# Mutating a nanobody against the sulfurtransferase TusA

The starting design was a 118-residue nanobody (VHH) directed at TusA from Alphaproteobacteria. Nothing was tested at the bench: all structures and all effects on binding were computed.

Target sequence: MQKQLFDFTGLKCPLPVLKARRALKSMAIGQLAEITADDPAAPIDFQHFCETSGHMLEQQSEQDGLFTFLIRKSNE

Starting nanobody: QVQLVESGGGLVQAGGSLRLSCAASRSVFNLHLMGWYRQAPGKQRELVADITTDGITEYADSVKGRFTIARDNAKNTAYLQMNSLKPEDTAVYYCNAELGGYIYEDLWGQGTQVTVSS

Predicted starting complex, target first:
Amino acid sequence: MQKQLFDFTGLKCPLPVLKARRALKSMAIGQLAEITADDPAAPIDFQHFCETSGHMLEQQSEQDGLFTFLIRKSNE
Amino acid sequence: QVQLVESGGGLVQAGGSLRLSCAASRSVFNLHLMGWYRQAPGKQRELVADITTDGITEYADSVKGRFTIARDNAKNTAYLQMNSLKPEDTAVYYCNAELGGYIYEDLWGQGTQVTVSS
């Protein structure tokens, strides 16, 4: 299954998560989304989103204020 | 609690235009992202366009240059202007709003049929 790339830089809370939620709706279970964001709240917001939605946050990293999240579509 | 009410669908000839409206039934602070999906028979529902409270828009490639989304935050209403309609645009169009907050959830309208005849 292919990794899908989403650039949500420039968006502020709660928009990166809302856009990710919308993107994951169109993905098949088991597909991987790579999401970039630069809102300082993104790490906390995406951890909360994955915990409550049941999608798996497989990796996160940060470089120079740019955050990257690898989220596996794990539920409908 | 909050309901989305769509209007403006109908039958139109190819090349024509329609304007869809979607109004929230009451004022809410957390309608951060409003948009339109469409579903044609036998196909998956797809995002057509969305718009943030601040007016940042996104469009499906198939509608770019032909459709325009706008919103009136004072009326809690989103509009989709559909120009240069093609038979391929025939679908039920659904308004959707994403709610922010502690629990992420969304609202859906009932759908409005758009039929583009050749």
């Amino acid at each position: 299954m292919q990794k899908q790339l989403f650039d949500f830089t420039g968006l502020k809370c709660p928009l990166p998560v809302l856009k990710a939620r919308r993107a994951l709706k169109s993905m098949a279970i088991g597909q991987l989304a790579e999401i970039t964001a630069d809102d300082p709240a993104a790490p906390i917001d995406f951890q909360h989103f994955c915990e409550t939605s049941g999608h798996m946050l497989e990796q996160q990293s940060e470089q120079d204020g740019l955050f990257t999240f690898l989220i596996r579509k794990s539920n409908e | 609690q909050v309901q989305l009410v769509e209007s403006g669908g109908g039958l139109v000839q190819a090349g024509g235009s329609l304007r869809l409206s979607c109004a929230a039934s009451r004022s809410v602070f957390n309608l951060h992202l409003m948009g339109w999906y469409r579903q044609a028979p036998g196909k998956q529902r797809e995002l057509v366009a969305d718009i943030t409270t601040d007016g940042i828009t996104e469009y499906a490639d198939s509608v770019k240059g032909r459709f325009t989304i706008a919103r009136d935050n004072a009326k809690n209403t989103a509009y989709l202007q559909m120009n240069s309609l093609k038979p391929e645009d025939t679908a039920v169009y659904y308004c959707n709003a994403e709610l922010g907050g502690y629990i992420y959830e969304d609202l859906w309208g009932q759908g409005t049929q758009v039929t583009v005849s050749s």

Residues are numbered sequentially along each chain, without an antibody numbering scheme.

The nanobody sat against a mostly helical patch of TusA that mixed hydrophobic residues (P14, L15, V17, L18) with basic ones (K19, R21, R22, K25). From CDR1, H32 and L33 covered target L18. From CDR2, T52 touched target L15, D50 formed salt bridges with K19 and R22, and E58 paired with K19. Binder Y37 and N96 hydrogen-bonded to target R22. In CDR3, E98 and D106 paired with target R21 and K25, E98 also reached R22, and Y102 and Y104 lay against target H48.

Each mutant was compared with the working design, the best one up to that point. All mutations were in the nanobody.

## H32N, G100N and D106Y

H32N, G100N and D106Y together were predicted to be very harmful to binding. H32 had rested on target P14 and L18, which G100 only grazed, and D106 had formed salt bridges with R21 and K25. The mutant could not be placed reliably, so its contacts were unknown. Removing an acid beside two basic residues was one plausible cost.

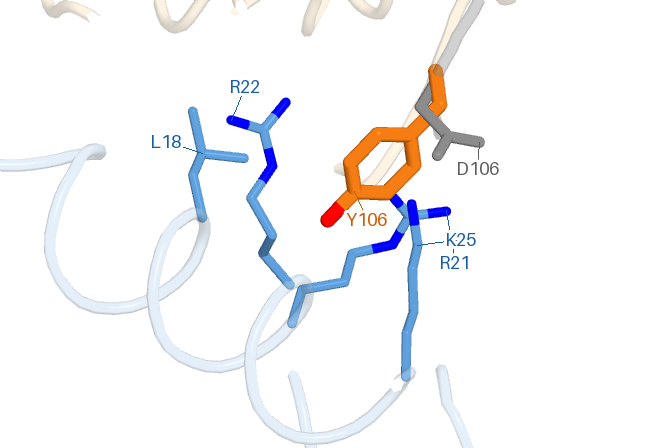
D106Y near target R21 and K25, with the mutant overlaid on the earlier pose (old side chain gray, new orange, target residues blue). Throughout, dashed lines are the polar contacts of just the one model drawn; the text goes by what most predictions agree on, which may be fewer bonds.

## L33F, N96Y and Y102F

L33F, N96Y and Y102F were predicted to reduce affinity sharply. L33 had fitted against target L18, K19 and R22, N96 had hydrogen-bonded to R22, and Y102 had met H48. No dependable pose emerged. Two new aromatic rings near R22 may have crowded the center of the interface.

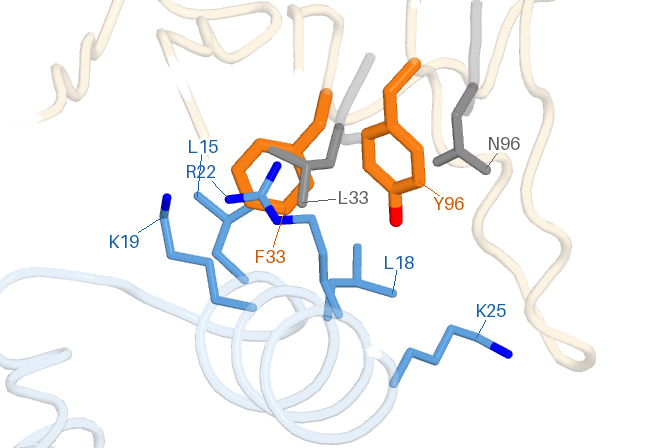
L33F and N96Y beside target L18, K19 and R22.

## M34W, T52S and E98I

With M34W, T52S and E98I in place, the nanobody was expected to bind better. In CDR3, I98 gave up the glutamate's salt bridges to target R21, R22 and K25 and lay against L18 and R22. A hydrophobic side chain may have suited the leucine and the aliphatic stem of the arginine. S52 kept the contact with target L15, while W34 made no lasting contact.

Nearby, binder L33 gained contact with target L15 and a backbone hydrogen bond to R22, though both it and D50 lost K19. No single mutation could be credited, and all three entered the working design.

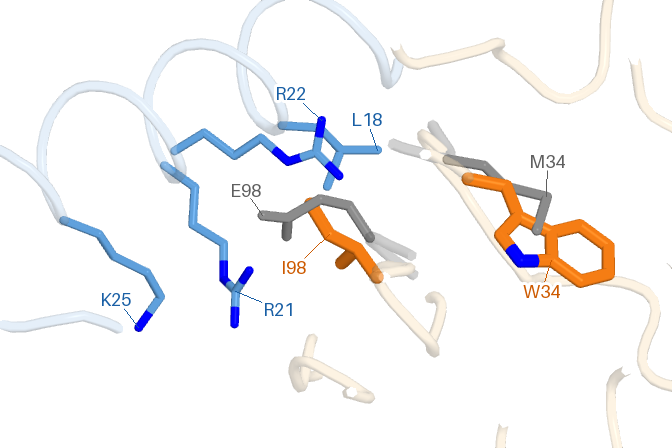
E98I and M34W with target L18, R21, R22 and K25.

## H32N and Y104R

H32N and Y104R gave a much looser predicted binder than the working design. N32 kept target L18 but lost P14. R104 still lay along target L18 and R21 and added a backbone hydrogen bond to R21. However, binder D106 lost its salt bridge to K25, and Y102 no longer rested on H48. A positive charge next to target R21 may have unsettled CDR3.

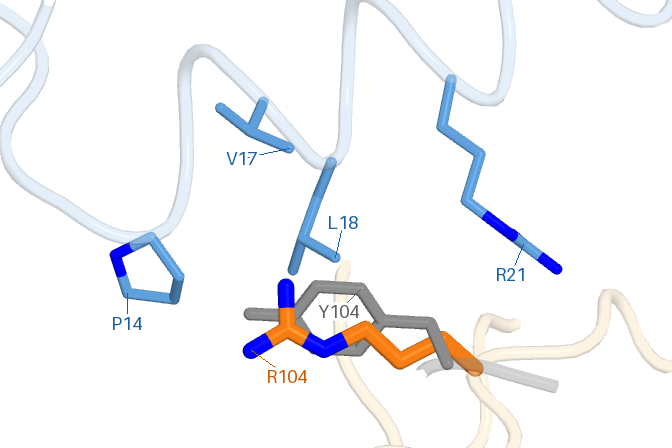
Y104R among target P14, V17, L18 and R21.

## L31I and D50E

L31I and D50E were predicted to benefit binding. In CDR2, D50 had been pairing with target R22 alone, whereas E50 bridged both K19 and R22, probably because glutamate reaches one methylene further. Position 31 had no steady contact before or after, although an indirect contribution remained possible.

Binder W34 gained a backbone hydrogen bond to target R22 as L33 lost its own, and I56 settled against L11 and L15. Both mutations were carried forward.

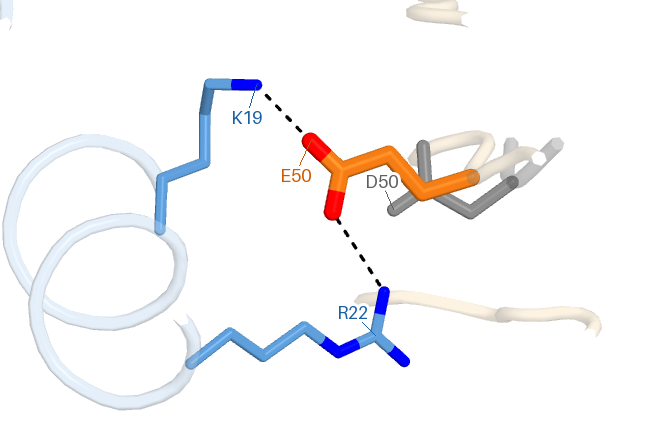
D50E facing target K19 and R22.

## L33I, G35D and Y104T

L33I, G35D and Y104T were predicted to weaken affinity greatly. L33 had touched target L18 and R22, G35 had just brushed R22, and Y104 had spread over V17, L18 and R21. The mutant had no trustworthy placement. Threonine could cover little of the tyrosine's surface, and there may have been no room for a side chain at position 35.

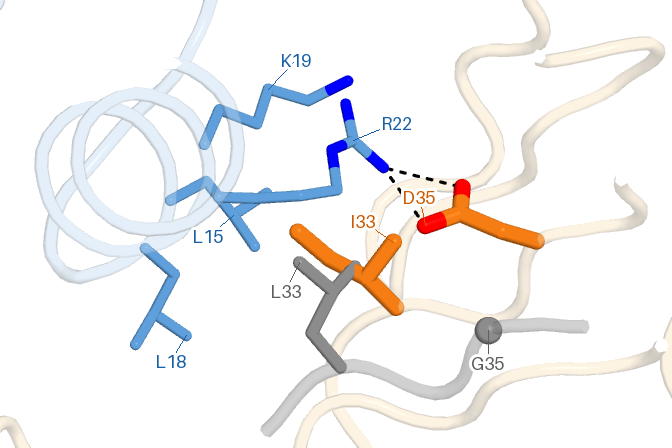
L33I and G35D near target L15, L18, K19 and R22.

## E50D and S52T

With E50D and S52T, the nanobody was expected to bind far worse. E50 had bridged target K19 and R22, S52 had touched L15, and the mutant's pose was unresolved. The shorter acid may have lost reach. Yet both residues had been present in the starting design, so any penalty apparently depended on the mutations acquired since.

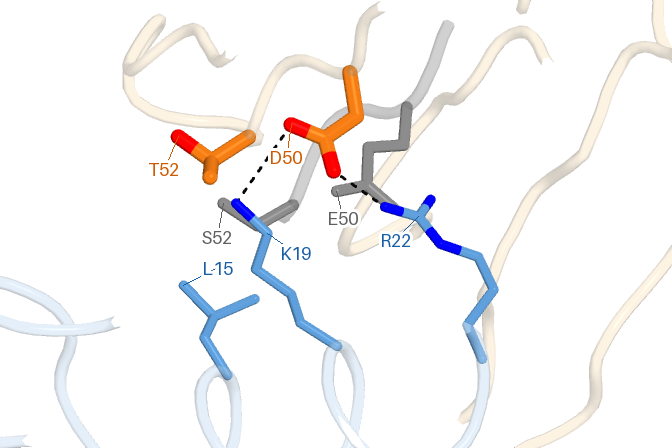
E50D and S52T with target L15, K19 and R22.

## Y104L and D106S

Y104L and D106S produced a far weaker binder in the prediction, with no reliable pose. They removed the ring that had covered target V17, L18 and R21, along with the acid that had paired with R21 and K25. Leucine remained hydrophobic but lacked the flat face, and serine offered no charge. Either loss could have mattered.

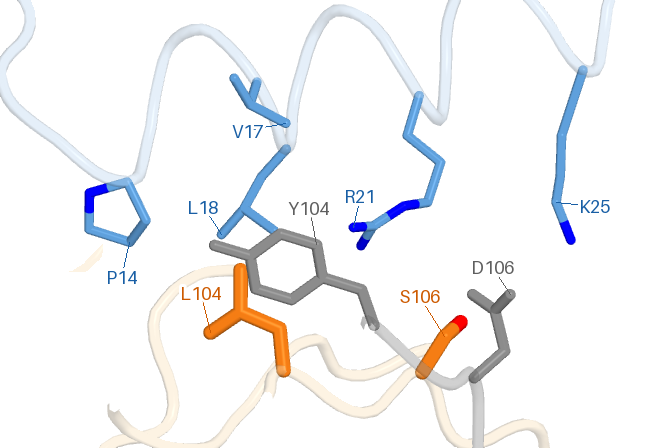
Y104L and D106S near target V17, L18, R21 and K25.

## W34M, D54G and Y104F

W34M, D54G and Y104F were computed to be harmful to binding. F104 kept target V17, L18 and R21 and added P14, but lacked the backbone hydrogen bond to R21. M34 lost the backbone hydrogen bond that W34 had made to target R22, and position 54 stayed clear of the interface.

Binder L33 and Y37 also lost their interactions with R22, although E58 gained a salt bridge to it. The disturbance around this arginine may have outweighed the added hydrophobic contact.

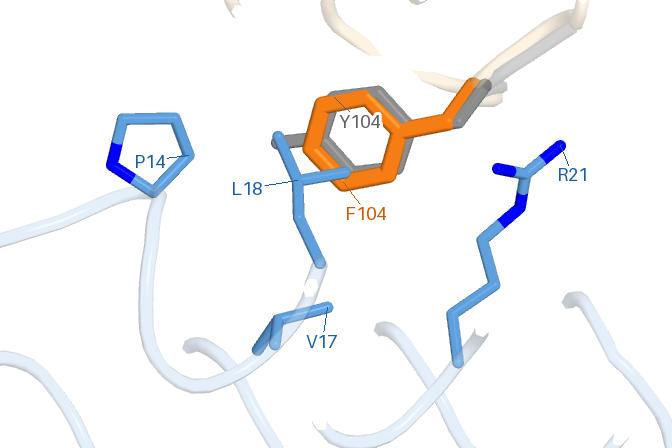
Y104F against target P14, V17, L18 and R21.

## E50Q and D106E

E50Q and D106E were predicted to lower affinity severely, and the mutant could not be positioned with confidence. Glutamine kept the length of E50 but lacked the charge for salt bridges with target K19 and R22. E106 kept the charge that had paired with R21 and K25 but carried it further out. Neutralizing position 50 seemed the likelier cause, though it was not tested alone.

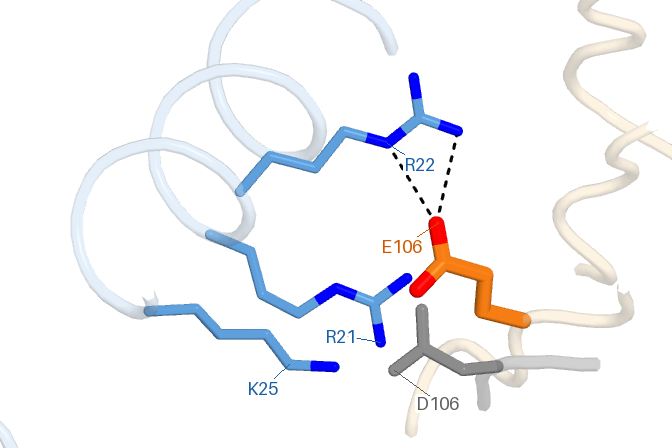
D106E beside target R21, R22 and K25.

## I56R and I98L

With I56R and I98L, the nanobody was expected to bind much worse. R56 kept target L11, lost L15, and reached G10, hydrogen-bonding to its backbone. L98 touched target L18 and R22 as isoleucine had. The pose shifted, however: binder L33 lost L18 and R22, and W34 lost its hydrogen bond to R22. New contacts, including a salt bridge from D106 to R22, apparently could not compensate for the disrupted center.

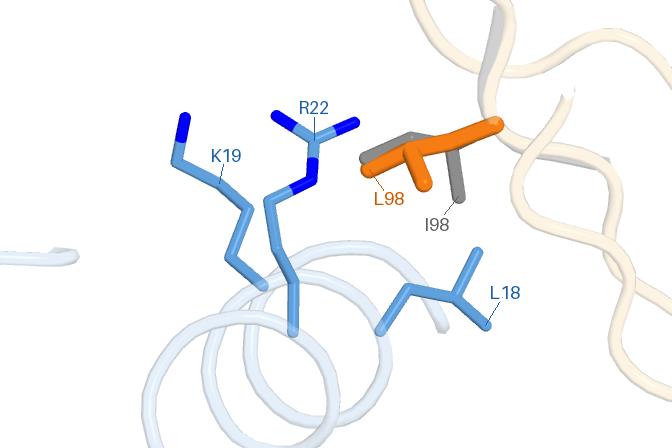
I98L near target L18, K19 and R22, with the earlier binder overlaid on the new pose.

## G35D, D54A and E58Q

G35D, D54A and E58Q made a far looser predicted binder, without a credible pose. E58Q removed the charge that had paired with target K19, while D54 had made no stable contact. G35D placed an acid near target R22, but the attraction may have been offset by the difficulty of fitting a side chain where glycine had been.

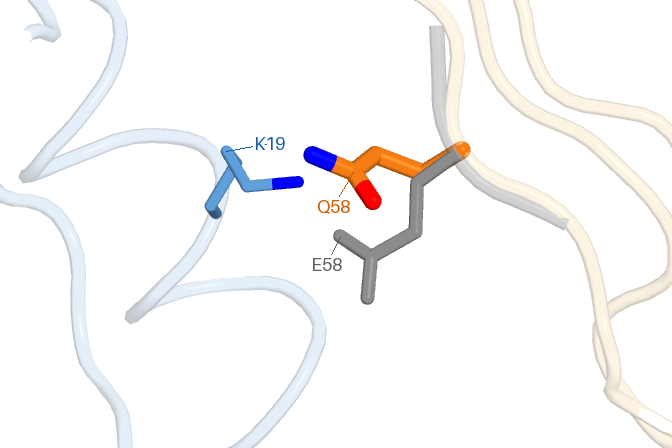
E58Q near target K19, with the mutant overlaid on the earlier pose.

## L33I, S52T and I98L

L33I, S52T and I98L were predicted to do great harm to binding. L33 and I98 had both met target L18 and R22, and S52 had met L15. The mutant's placement was uncertain, so contacts could not explain the result. Because the mutations largely preserved chemistry, the fit may have been sensitive to side-chain branching.

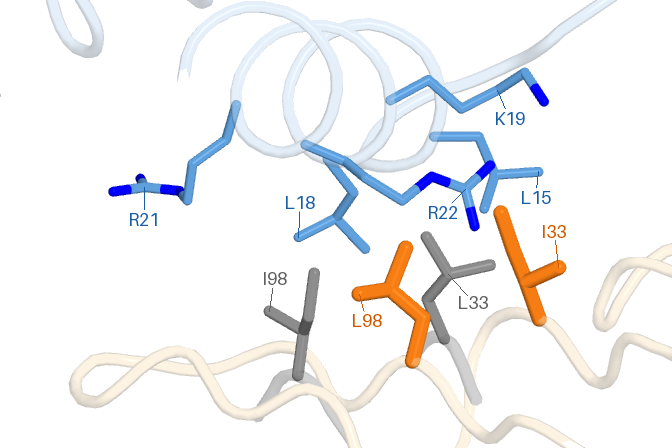
L33I and I98L around target L18 and R22.

## L33Q and E50D

L33Q and E50D were predicted to cut affinity steeply, and no convincing pose was found. Glutamine put a polar amide where leucine had covered target L18 and R22, and aspartate shortened the acid that had spanned K19 and R22. Both mutations could have weakened the hold on the same arginine.

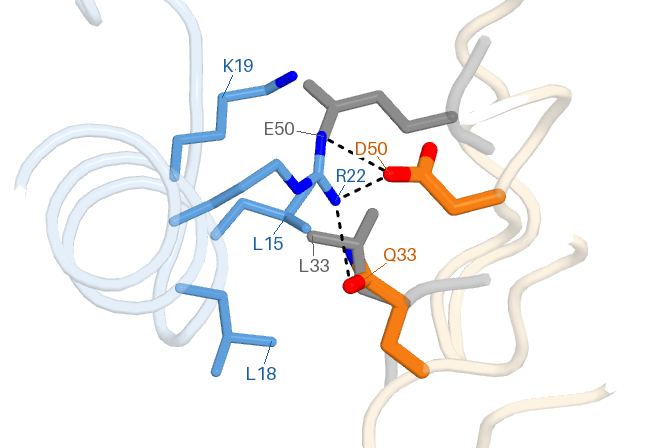
L33Q and E50D with target L18, K19 and R22.

## S52T and D106Y

With S52T and D106Y, the nanobody was expected to bind far less well, and its pose was unreliable. Threonine added a methyl group beside target L15, and tyrosine could not replace the salt bridges to R21 and K25. This fitted a preference for aspartate at position 106, although that position was never mutated alone.

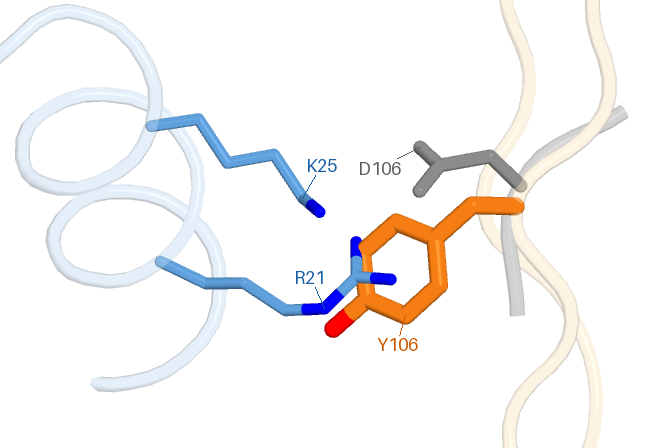
D106Y near target R21 and K25, with the mutant overlaid on the earlier pose.

## E58D and L99T

E58D and L99T gave a tighter predicted binder than the working design. In CDR2, D58 kept the salt bridge to target K19 with a shorter side chain. Position 99 in CDR3 made no persistent contact as either residue, and binder H32 lost target P14. The contacts did not explain the gain. Both mutations were kept.

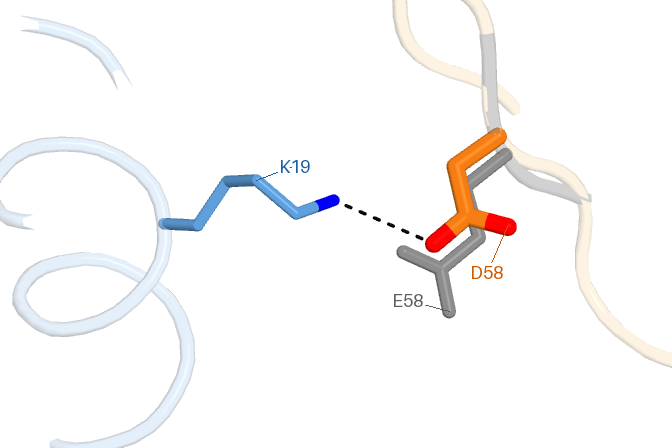
E58D beside target K19.

## The final design

The best design carried L31I, M34W, D50E, T52S, E58D, E98I and L99T. Its interface was modelled with confidence, and it was predicted to bind far better than the starting nanobody.

Final nanobody: QVQLVESGGGLVQAGGSLRLSCAASRSVFNIHLWGWYRQAPGKQRELVAEISTDGITDYADSVKGRFTIARDNAKNTAYLQMNSLKPEDTAVYYCNAITGGYIYEDLWGQGTQVTVSS

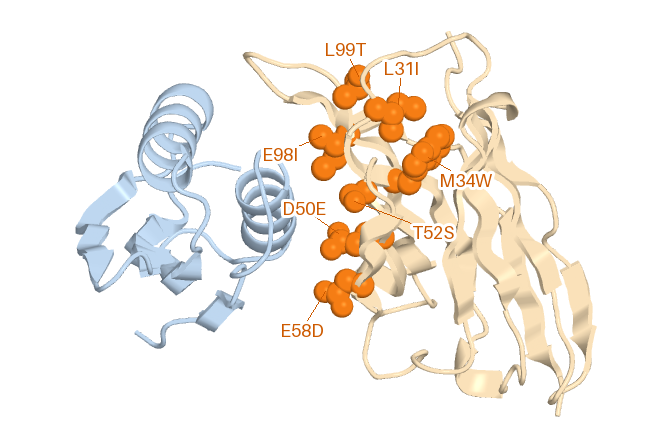
The final complex, with TusA in pale blue, the nanobody in pale orange and the mutated side chains as orange spheres.

## What TusA wants from a binder

The predictions favored a hydrophobic center flanked by acids, although mutations always came in groups and these preferences remain inferences. Binder L33 and I98 supplied aliphatic cover for target L18 and R22, while Y37, N96 and the backbone of W34 hydrogen-bonded to R22. Small S52 and hydrophobic I56 suited target L15. Aromatic Y104 lay over target L18 and R21, and Y102 met H48.

The favored acids had particular lengths: glutamate at binder position 50 for target K19 and R22, aspartate at 58 for K19, and aspartate at 106 for R21 and K25. Not every salt bridge was needed, since the design improved while losing those of E98.

The predictions argued against neutralizing the three remaining acids, introducing arginine at 56 or 104, replacing G35 with aspartate, or giving up the ring at 104. Even conservative swaps at 33 and 98 appeared only in mutants predicted to bind much worse.